Engineer: The target is a polyketide cyclase / dehydrase and lipid transport protein from Pseudomonadota, possibly just one domain of it.

Target sequence: MFKWTHSEEINTEASAEQVWAMWEDAATWPCWDHELEWVELLGAFKTGTLGQMKPKKGPKVIFTLDKVIKDVCFSNYAKLPFTRMTFDHEYISSKKSGSSNNKIRHTVTMFGILSPLFGMIIGSKIRLHLRDAMIEMNRRALTENKTIP

Starting nanobody, numbered sequentially along the chain: QVQLQESGGGLVAAGGSLRLSCAASGNTFSISLVGWYRQAPGKERELVASIISNGRPQYADSVKGRFTISRDNAKNTVYLAMASLKPEDTAVYYCAAYALTIFRNDDSYIVATAYWGQGTQVTVSS

The two are predicted to dock like this:
């Protein structure tokens, strides 16, 4: 099965709890991900919960939360025509030589026959914007600011 | 509607070559991806190669370096050039075309439709 994937990683001074606060409040994702118009989670932030999101450009997407581990990671997945799309989110702690080297990693994977096509259409926007969204999320996590623009 | 016609199959000795053709007719401008599949007796159908509208190909690991997918937009035809054929390549080969349609209502959405040819037999003798 054909696959498209893109990953971005940034260093962070924010704690796992500060980053988690940004991730778990799905309605506020458009505050730091400016490719989104709105997001609505249909229940608690836990594995199996459904949500909806509307990109500023493109159709509404229904997604499901998966692999939710508080202060560590979560993923969400959505179905595209003949293609499954997964967003993985990780907080990576590391302590070495008396200092923290913490990182945030977001990975998008599309898997299926049409993944090359969606890689061209959707993936190009992800390559352009994902890192900047993560940097803004991190900035807001450090100031504990969740204000929707 | 899209109609697909495969051709170019047949019997060939191991190490030989064949070129399959998939000619598309009907509403072909909406075709975004064409894939070649194969199904050997007693096996599941597997994707062998694909090509998207901008010409970028992809291949299954089992055929990389031996098969080449290409397209001729003027003829609405996709080709699968098969070289260094092995008995394991014996299968019915199917062409599939994937067309995207954008439906507009309160919430825009995208639908993909798959169209299939009837298949062409490739037999590679020892």

Analyst: Every structure and binding effect here is inferred by computation, not observed.

Engineer: What happens when the nanobody gets p.Leu33Met and p.Ser108Asp?

Analyst: Computed binding is essentially unchanged, so the starting design remains the parent, the best so far. In CDR1, Met33 keeps leucine's contact with the target's Leu114 and also reaches Ile113. In CDR3, Asp108 rests against target Pro59, which serine only grazes. The extra contact brings no evident gain.

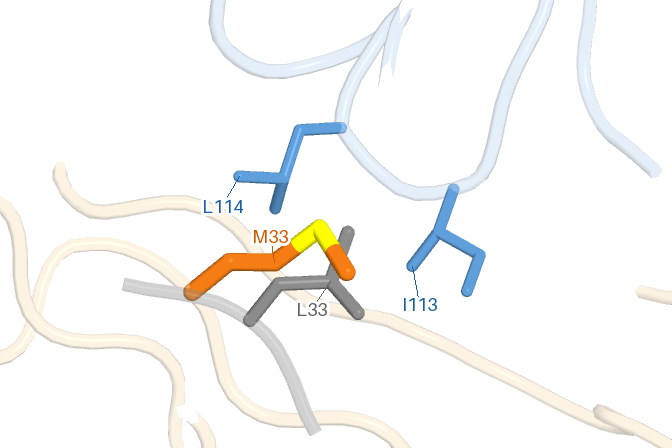
The p.Leu33Met site beside target Ile113 and Leu114, with the old side chain gray, the new one orange and target residues blue. Throughout, dashed lines are the polar contacts of just the one model drawn; a bond that most other predictions lack is treated as absent in the text.

Engineer: What about p.Ser108Gln, p.Tyr109His and p.Ala112Asp, all in CDR3?

Analyst: This mutant is far inferior by the score and has no reliable docked structure. The parent's Ser108 and Tyr109 only brush the target, but Ala112 sits against target Pro81 and Phe82. Burying a carboxylate on that nonpolar surface is the likeliest problem.

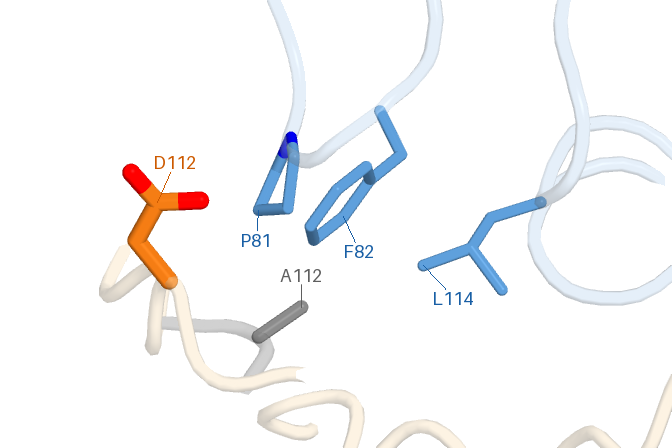
The p.Ala112Asp mutation overlaid on the parent's pose, near target Pro81, Phe82 and Leu114.

Engineer: Suppose p.Leu33Met and p.Ser108Asp return with p.Gln58Ser and p.Arg104Glu?

Analyst: Computed binding goes up, and this becomes the parent. Met33 and Asp108 behave as before. In CDR2, the shorter Ser58 keeps target Phe2 but gives up Pro116, while neither residue at 104 makes a steady contact. Binder Leu100 gains target Phe118, and Ser50 loosens from Phe2. Since the first pair is neutral alone, the gain seems to need at least one of the additions. Glu104 may suit the nearby target lysines better than arginine does.

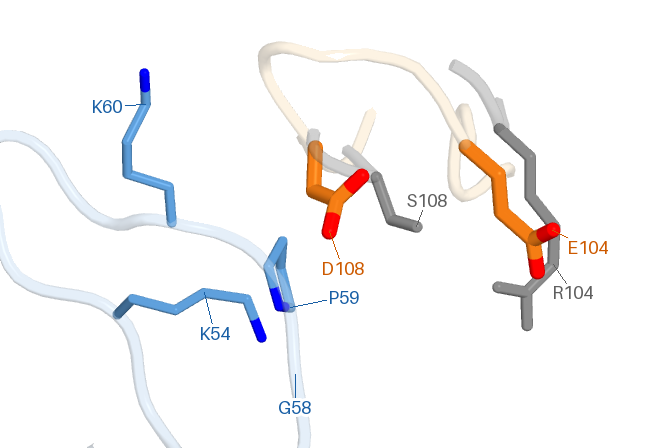
The p.Ser108Asp and p.Arg104Glu sites with target Lys54, Gly58, Pro59 and Lys60.

Engineer: How do p.Ser32Lys, p.Leu100Ile, p.Asp107Ser and p.Asp108Tyr fare?

Analyst: They are expected to hurt. Ser107 forfeits aspartate's salt bridge with target Lys60, and Tyr108 only skims Pro59 and Lys60, so two negative charges vanish beside a lysine. Ile100 holds target Leu117 but loses Phe118, while Lys32 touches Leu117 as serine does. Both the lost charges and the thinner packing could contribute.

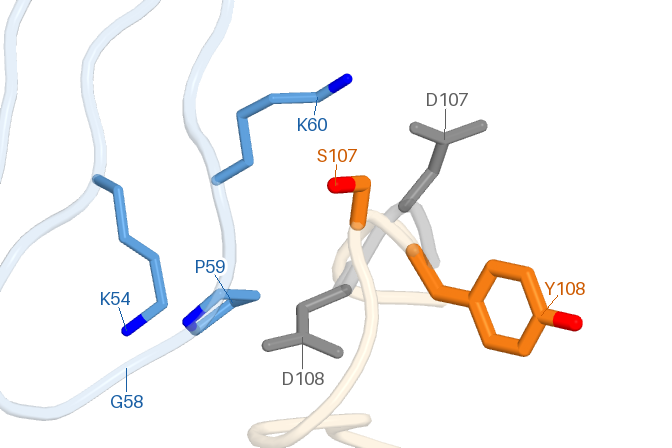
The p.Asp108Tyr and p.Asp107Ser sites with target Lys54, Gly58, Pro59 and Lys60.

Engineer: And p.Ser53Ala, p.Leu100Met, p.Asp108Glu and p.Ala114Met?

Analyst: Computed binding drops sharply, leaving no trustworthy pose. In the parent, Leu100 lies against target Leu117 and Phe118, and Asp108 against Pro59, while Ser53 and Ala114 just graze Met120 and Phe82, respectively. Longer side chains might crowd these surfaces, but the contacts identify no culprit.

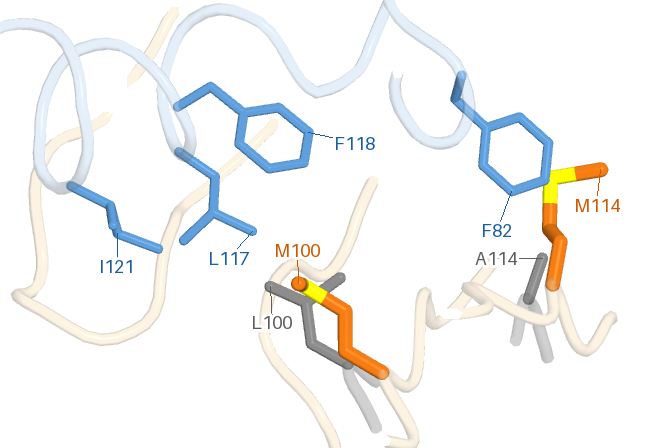
The p.Leu100Met and p.Ala114Met sites with target Phe82, Leu117, Phe118 and Ile121.

Engineer: What do p.Ser53Phe and p.Phe103Tyr do?

Analyst: The mutant is superior by the score, so both carry forward. Where CDR2's Ser53 hardly reaches target Met120, phenylalanine packs against both Leu117 and Met120. Position 103 has no lasting contact either way. A ring covering this hydrophobic helix is the more plausible source of the gain, although neither mutation appears alone.

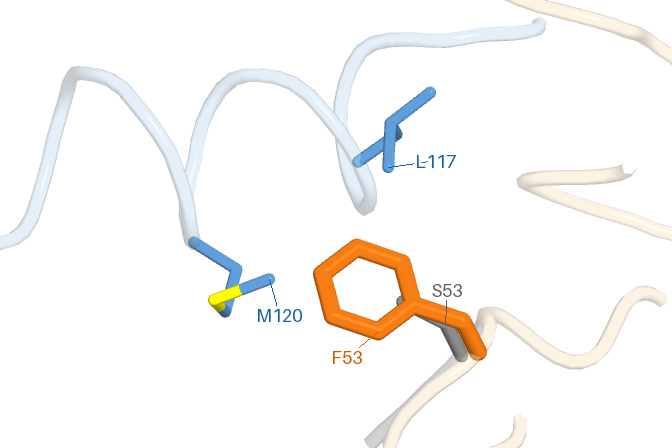
The p.Ser53Phe site beside target Leu117 and Met120.

Engineer: How about p.Ser32Gln, p.Asn54Tyr, p.Tyr98His and p.Ile110Arg?

Analyst: These are expected to hurt badly, and the binding mode becomes uncertain. The parent's Tyr98 covers target Phe82, Ile113 and Leu114, and Ile110 covers Pro59, Pro81 and Phe118. A smaller, polar histidine and a charged arginine probably suit those greasy patches poorly. The changes at Ser32, on target Leu117, and Asn54, at the edge of Met120, could matter too.

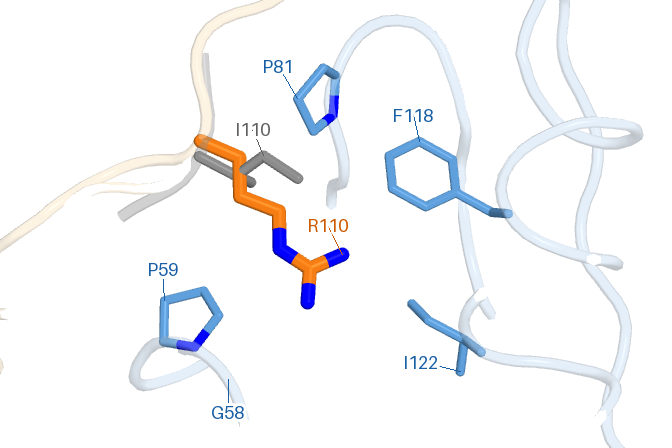
The p.Ile110Arg site with target Gly58, Pro59, Pro81, Phe118 and Ile122.

Engineer: What comes of p.Ser50Asp with p.Ala112Ile?

Analyst: Computed binding falls a long way, and no dependable complex emerges. Ser50 lightly touches target Phe2 and Pro116, nonpolar neighbors that offer aspartate no charge partner. Isoleucine may also be too bulky where Ala112 meets target Pro81 and Phe82. Either could be responsible.

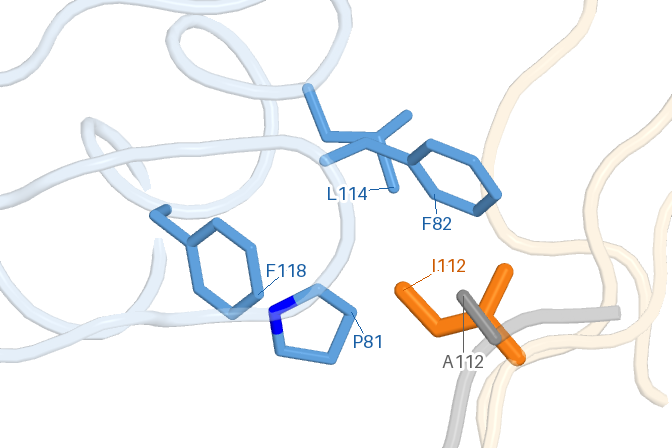
The p.Ala112Ile site with target Pro81, Phe82, Leu114 and Phe118.

Engineer: What about swapping isomers, with p.Ile52Leu and p.Ile110Leu?

Analyst: By the score, that mutant is inferior. Leu52 retains isoleucine's contacts with target Pro116, Leu117 and Met120. Leu110 keeps Pro81 and Phe118 but lets go of Pro59. With size and hydrophobicity unchanged, the position of the branch seems to matter, most visibly at 110.

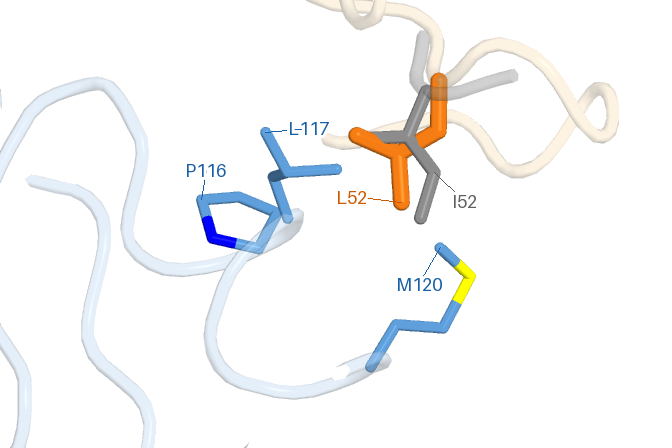
The p.Ile52Leu site against target Pro116, Leu117 and Met120.

Engineer: How do p.Asp106Gly, p.Tyr109Arg and p.Ala112Val turn out?

Analyst: They are expected to help, and all three enter the parent. Val112 keeps alanine's contacts with target Pro81 and Phe82 and adds Leu114, apparently filling spare room. Gly106 comes just within reach of target Lys60, and Arg109 skims Pro59 as tyrosine does. Elsewhere in CDR3, Glu104 now packs against target Pro59 and hydrogen-bonds to the Gly58 backbone, while Asp108 hydrogen-bonds to the Lys60 backbone. Glycine's flexibility may let the loop settle, but the credit belongs to the set.

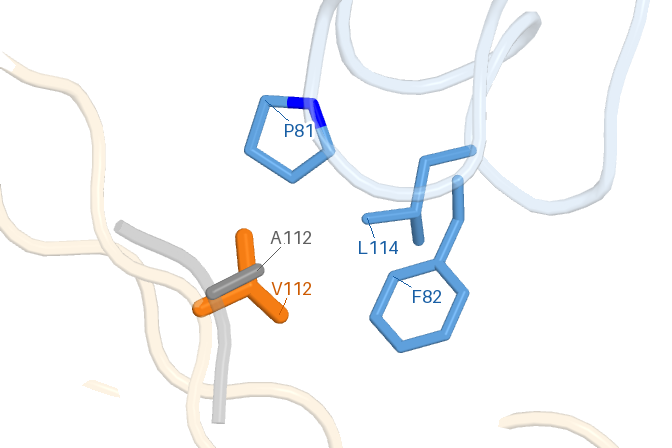
The p.Ala112Val site with target Pro81, Phe82 and Leu114.

Engineer: And p.Tyr59Val with p.Tyr98Asp?

Analyst: Computed binding goes down steeply, with no convincing placement on the target. The binder's Tyr59 has only a glancing contact with target Phe2, whereas Tyr98 lies on Ile113 and Leu114. Trading that ring for a small charged group plausibly does most of the damage.

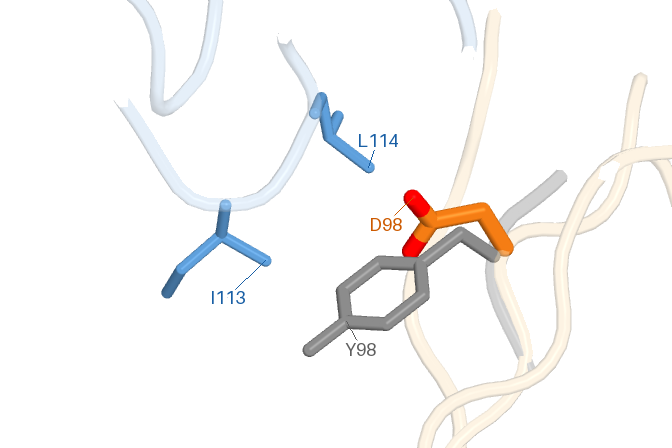
The p.Tyr98Asp mutation overlaid on the parent's pose, beside target Ile113 and Leu114.

Engineer: What is the effect of p.Ser58Leu, p.Tyr98Phe and p.Ile110Val?

Analyst: The result is much inferior by the score. Position 58 moves from target Phe2 to Pro116, Phe98 keeps Ile113 and Leu114, and the shorter Val110 loses Pro59. Binder Met33 gains target Pro116 and Tyr37 gains Ile113, but framework Leu47 and Ala60 lose Ile113 and Phe2, respectively. Glu104's hydrogen bond also goes. Such scattered changes suggest the whole nanobody shifts.

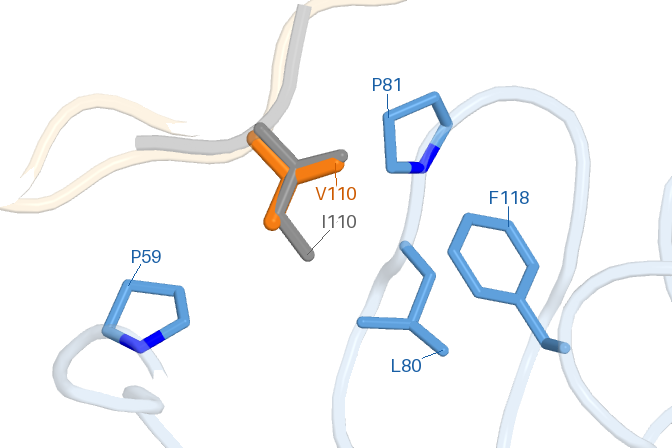
The p.Ile110Val site with target Pro59, Leu80, Pro81 and Phe118.

Engineer: What happens with p.Ser58Ile, p.Asp108Val and p.Arg109Phe?

Analyst: The set is expected to hurt severely, and its pose is unresolved. Valine's side chain cannot hydrogen-bond to the target's Lys60 backbone as Asp108 can, nor complement the lysine's charge. Isoleucine adds bulk where Ser58 meets target Phe2. Arg109 only brushes Pro59, so its contacts say little about that swap.

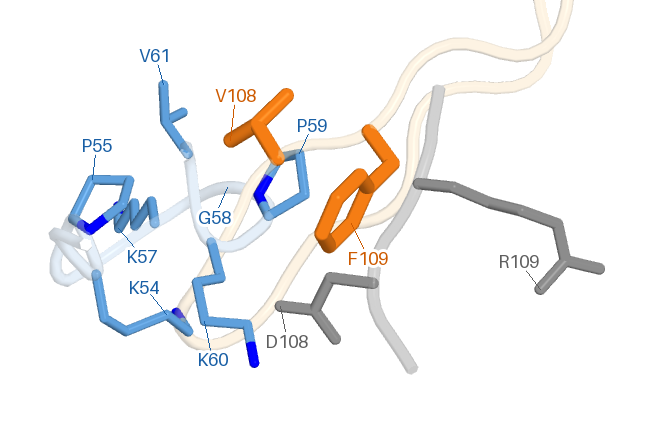
The p.Asp108Val and p.Arg109Phe mutations overlaid on the parent's pose, near target Lys54, Pro59 and Lys60.

Engineer: How does p.Ile52Phe do with p.Glu104Asn?

Analyst: Computed binding is far lower. Phe52 touches the same target Pro116, Leu117 and Met120, but the shorter, neutral Asn104 loses the Gly58 hydrogen bond and the packing on Gly58 and Pro59. Binder Phe53, Ala60 and Leu100 also part from target Ile121, Phe2 and Phe118, respectively. The ring may wedge the surfaces apart while CDR3 loses an anchor.

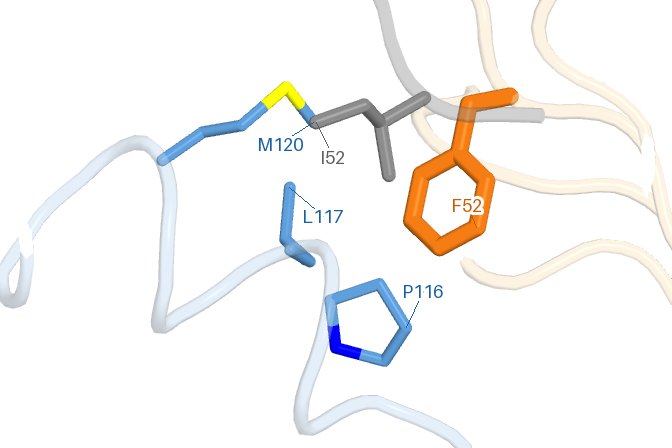
The p.Ile52Phe site against target Pro116, Leu117 and Met120.

Engineer: What about p.Ser58Asp and p.Leu100Gly?

Analyst: A large loss in computed binding follows. Asp58 leaves target Phe2 for Met1, and glycine has no side chain to replace Leu100 on Phe118. Binder Leu47, Ala60 and Ile102 lose target Ile113, Phe2 and Pro59, respectively. Both mutations seem to strip away hydrophobic contact.

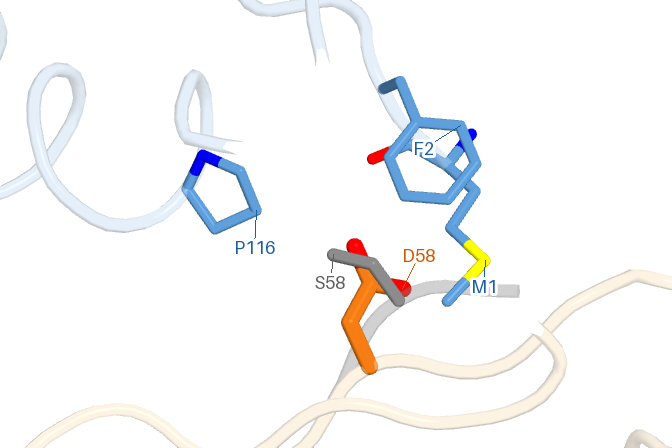
The p.Ser58Asp site with target Met1, Phe2 and Pro116.

Engineer: And p.Phe53Gly, p.Tyr59Leu and p.Glu104Gly?

Analyst: This mutant is greatly inferior by the score. Gly53 abandons target Leu117, Met120 and Ile121, and Gly104 abandons Gly58 and Pro59. Leu59 grazes target Phe2 just as tyrosine does. Asp108's hydrogen bond and the contacts of binder Ala60 and Ile102 disappear too. Removing two separate anchors probably loosens the whole interface.

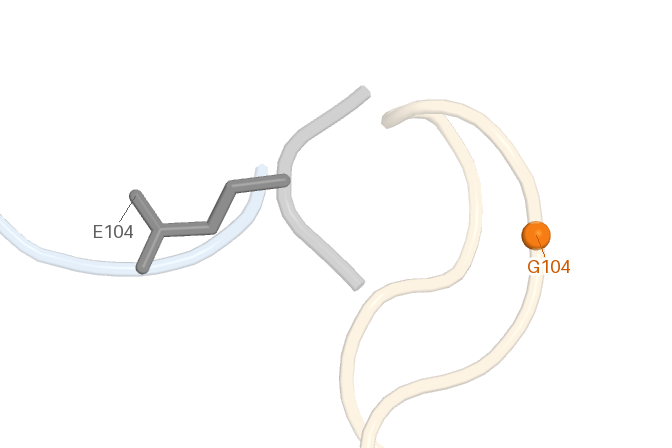
The p.Glu104Gly site with the parent laid onto the mutant's pose, and no target residue close enough to draw.

Engineer: What do p.Ile110Met and p.Val112Phe give?

Analyst: They are expected to hurt a great deal. Met110 retains target Pro59, Pro81 and Phe118, and Phe112 adds Leu117 and Phe118 to valine's Pro81, Phe82 and Leu114. Yet binder Leu100 loses Phe118, Ile102 loses Pro59 and Ala60 loses Phe2. The ring likely overfills its site, gaining contacts at the expense of others.

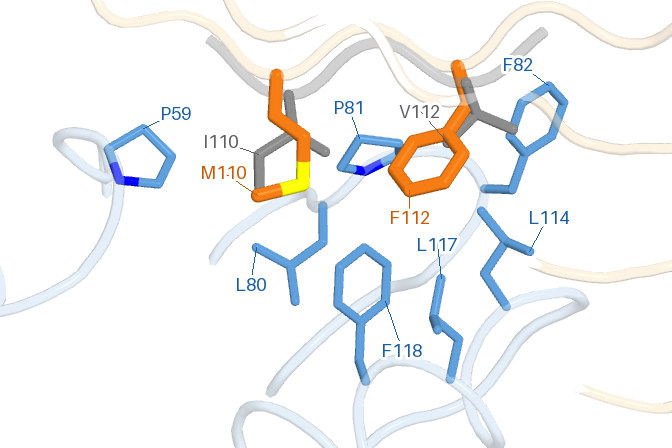
The p.Val112Phe and p.Ile110Met sites with target Pro59, Pro81, Phe82, Leu114, Leu117 and Phe118.

Engineer: Which design is best overall?

Analyst: It is the parent carrying p.Leu33Met, p.Ser53Phe, p.Gln58Ser, p.Phe103Tyr, p.Arg104Glu, p.Asp106Gly, p.Ser108Asp, p.Tyr109Arg and p.Ala112Val. Its computed binding is far above the starting design's, and its interface is predicted with confidence.

Final sequence: QVQLQESGGGLVAAGGSLRLSCAASGNTFSISMVGWYRQAPGKERELVASIIFNGRPSYADSVKGRFTISRDNAKNTVYLAMASLKPEDTAVYYCAAYALTIYENGDDRIVVTAYWGQGTQVTVSS

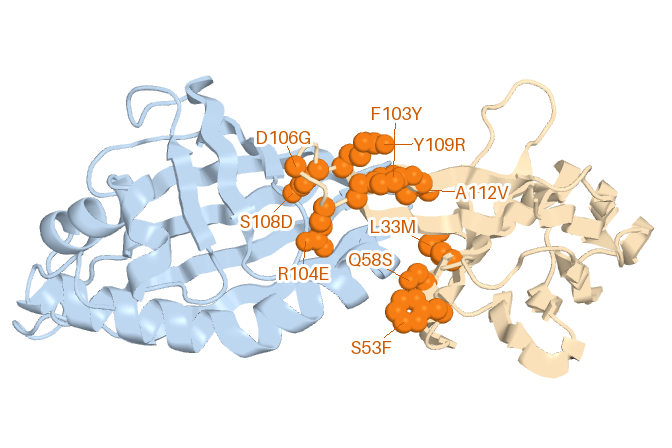
The whole final complex, with the target pale blue, the binder pale orange and side chains that differ from the start as orange spheres.

Engineer: So what does this target want from a binder?

Analyst: The predictions favor snug hydrophobic packing with an acidic edge, though mutations come in groups, so single-position preferences are inferences. On the target's helix from Pro116 to Ile121, they favor binder Ile52, an aromatic at 53 and Leu100. Target Ile113 and Leu114 take the ring of Tyr98, supported by Leu47 and Met33. Target Phe2 suits a small, neutral Ser58 alongside framework Leu47 and Ala60. Around target Pro81 and Phe82, the preference is for isoleucine at 110 and a modest valine at 112. The target's Gly58 to Lys60 loop takes packing from binder Ile102 and hydrogen bonds from Glu104 and Asp108.

The predictions argue against charges at binder positions 50, 58, 98, 110 and 112, oversized rings at 52 and 112, glycine at 53, 100 and 104, and losing the acidic side chains near target Lys60.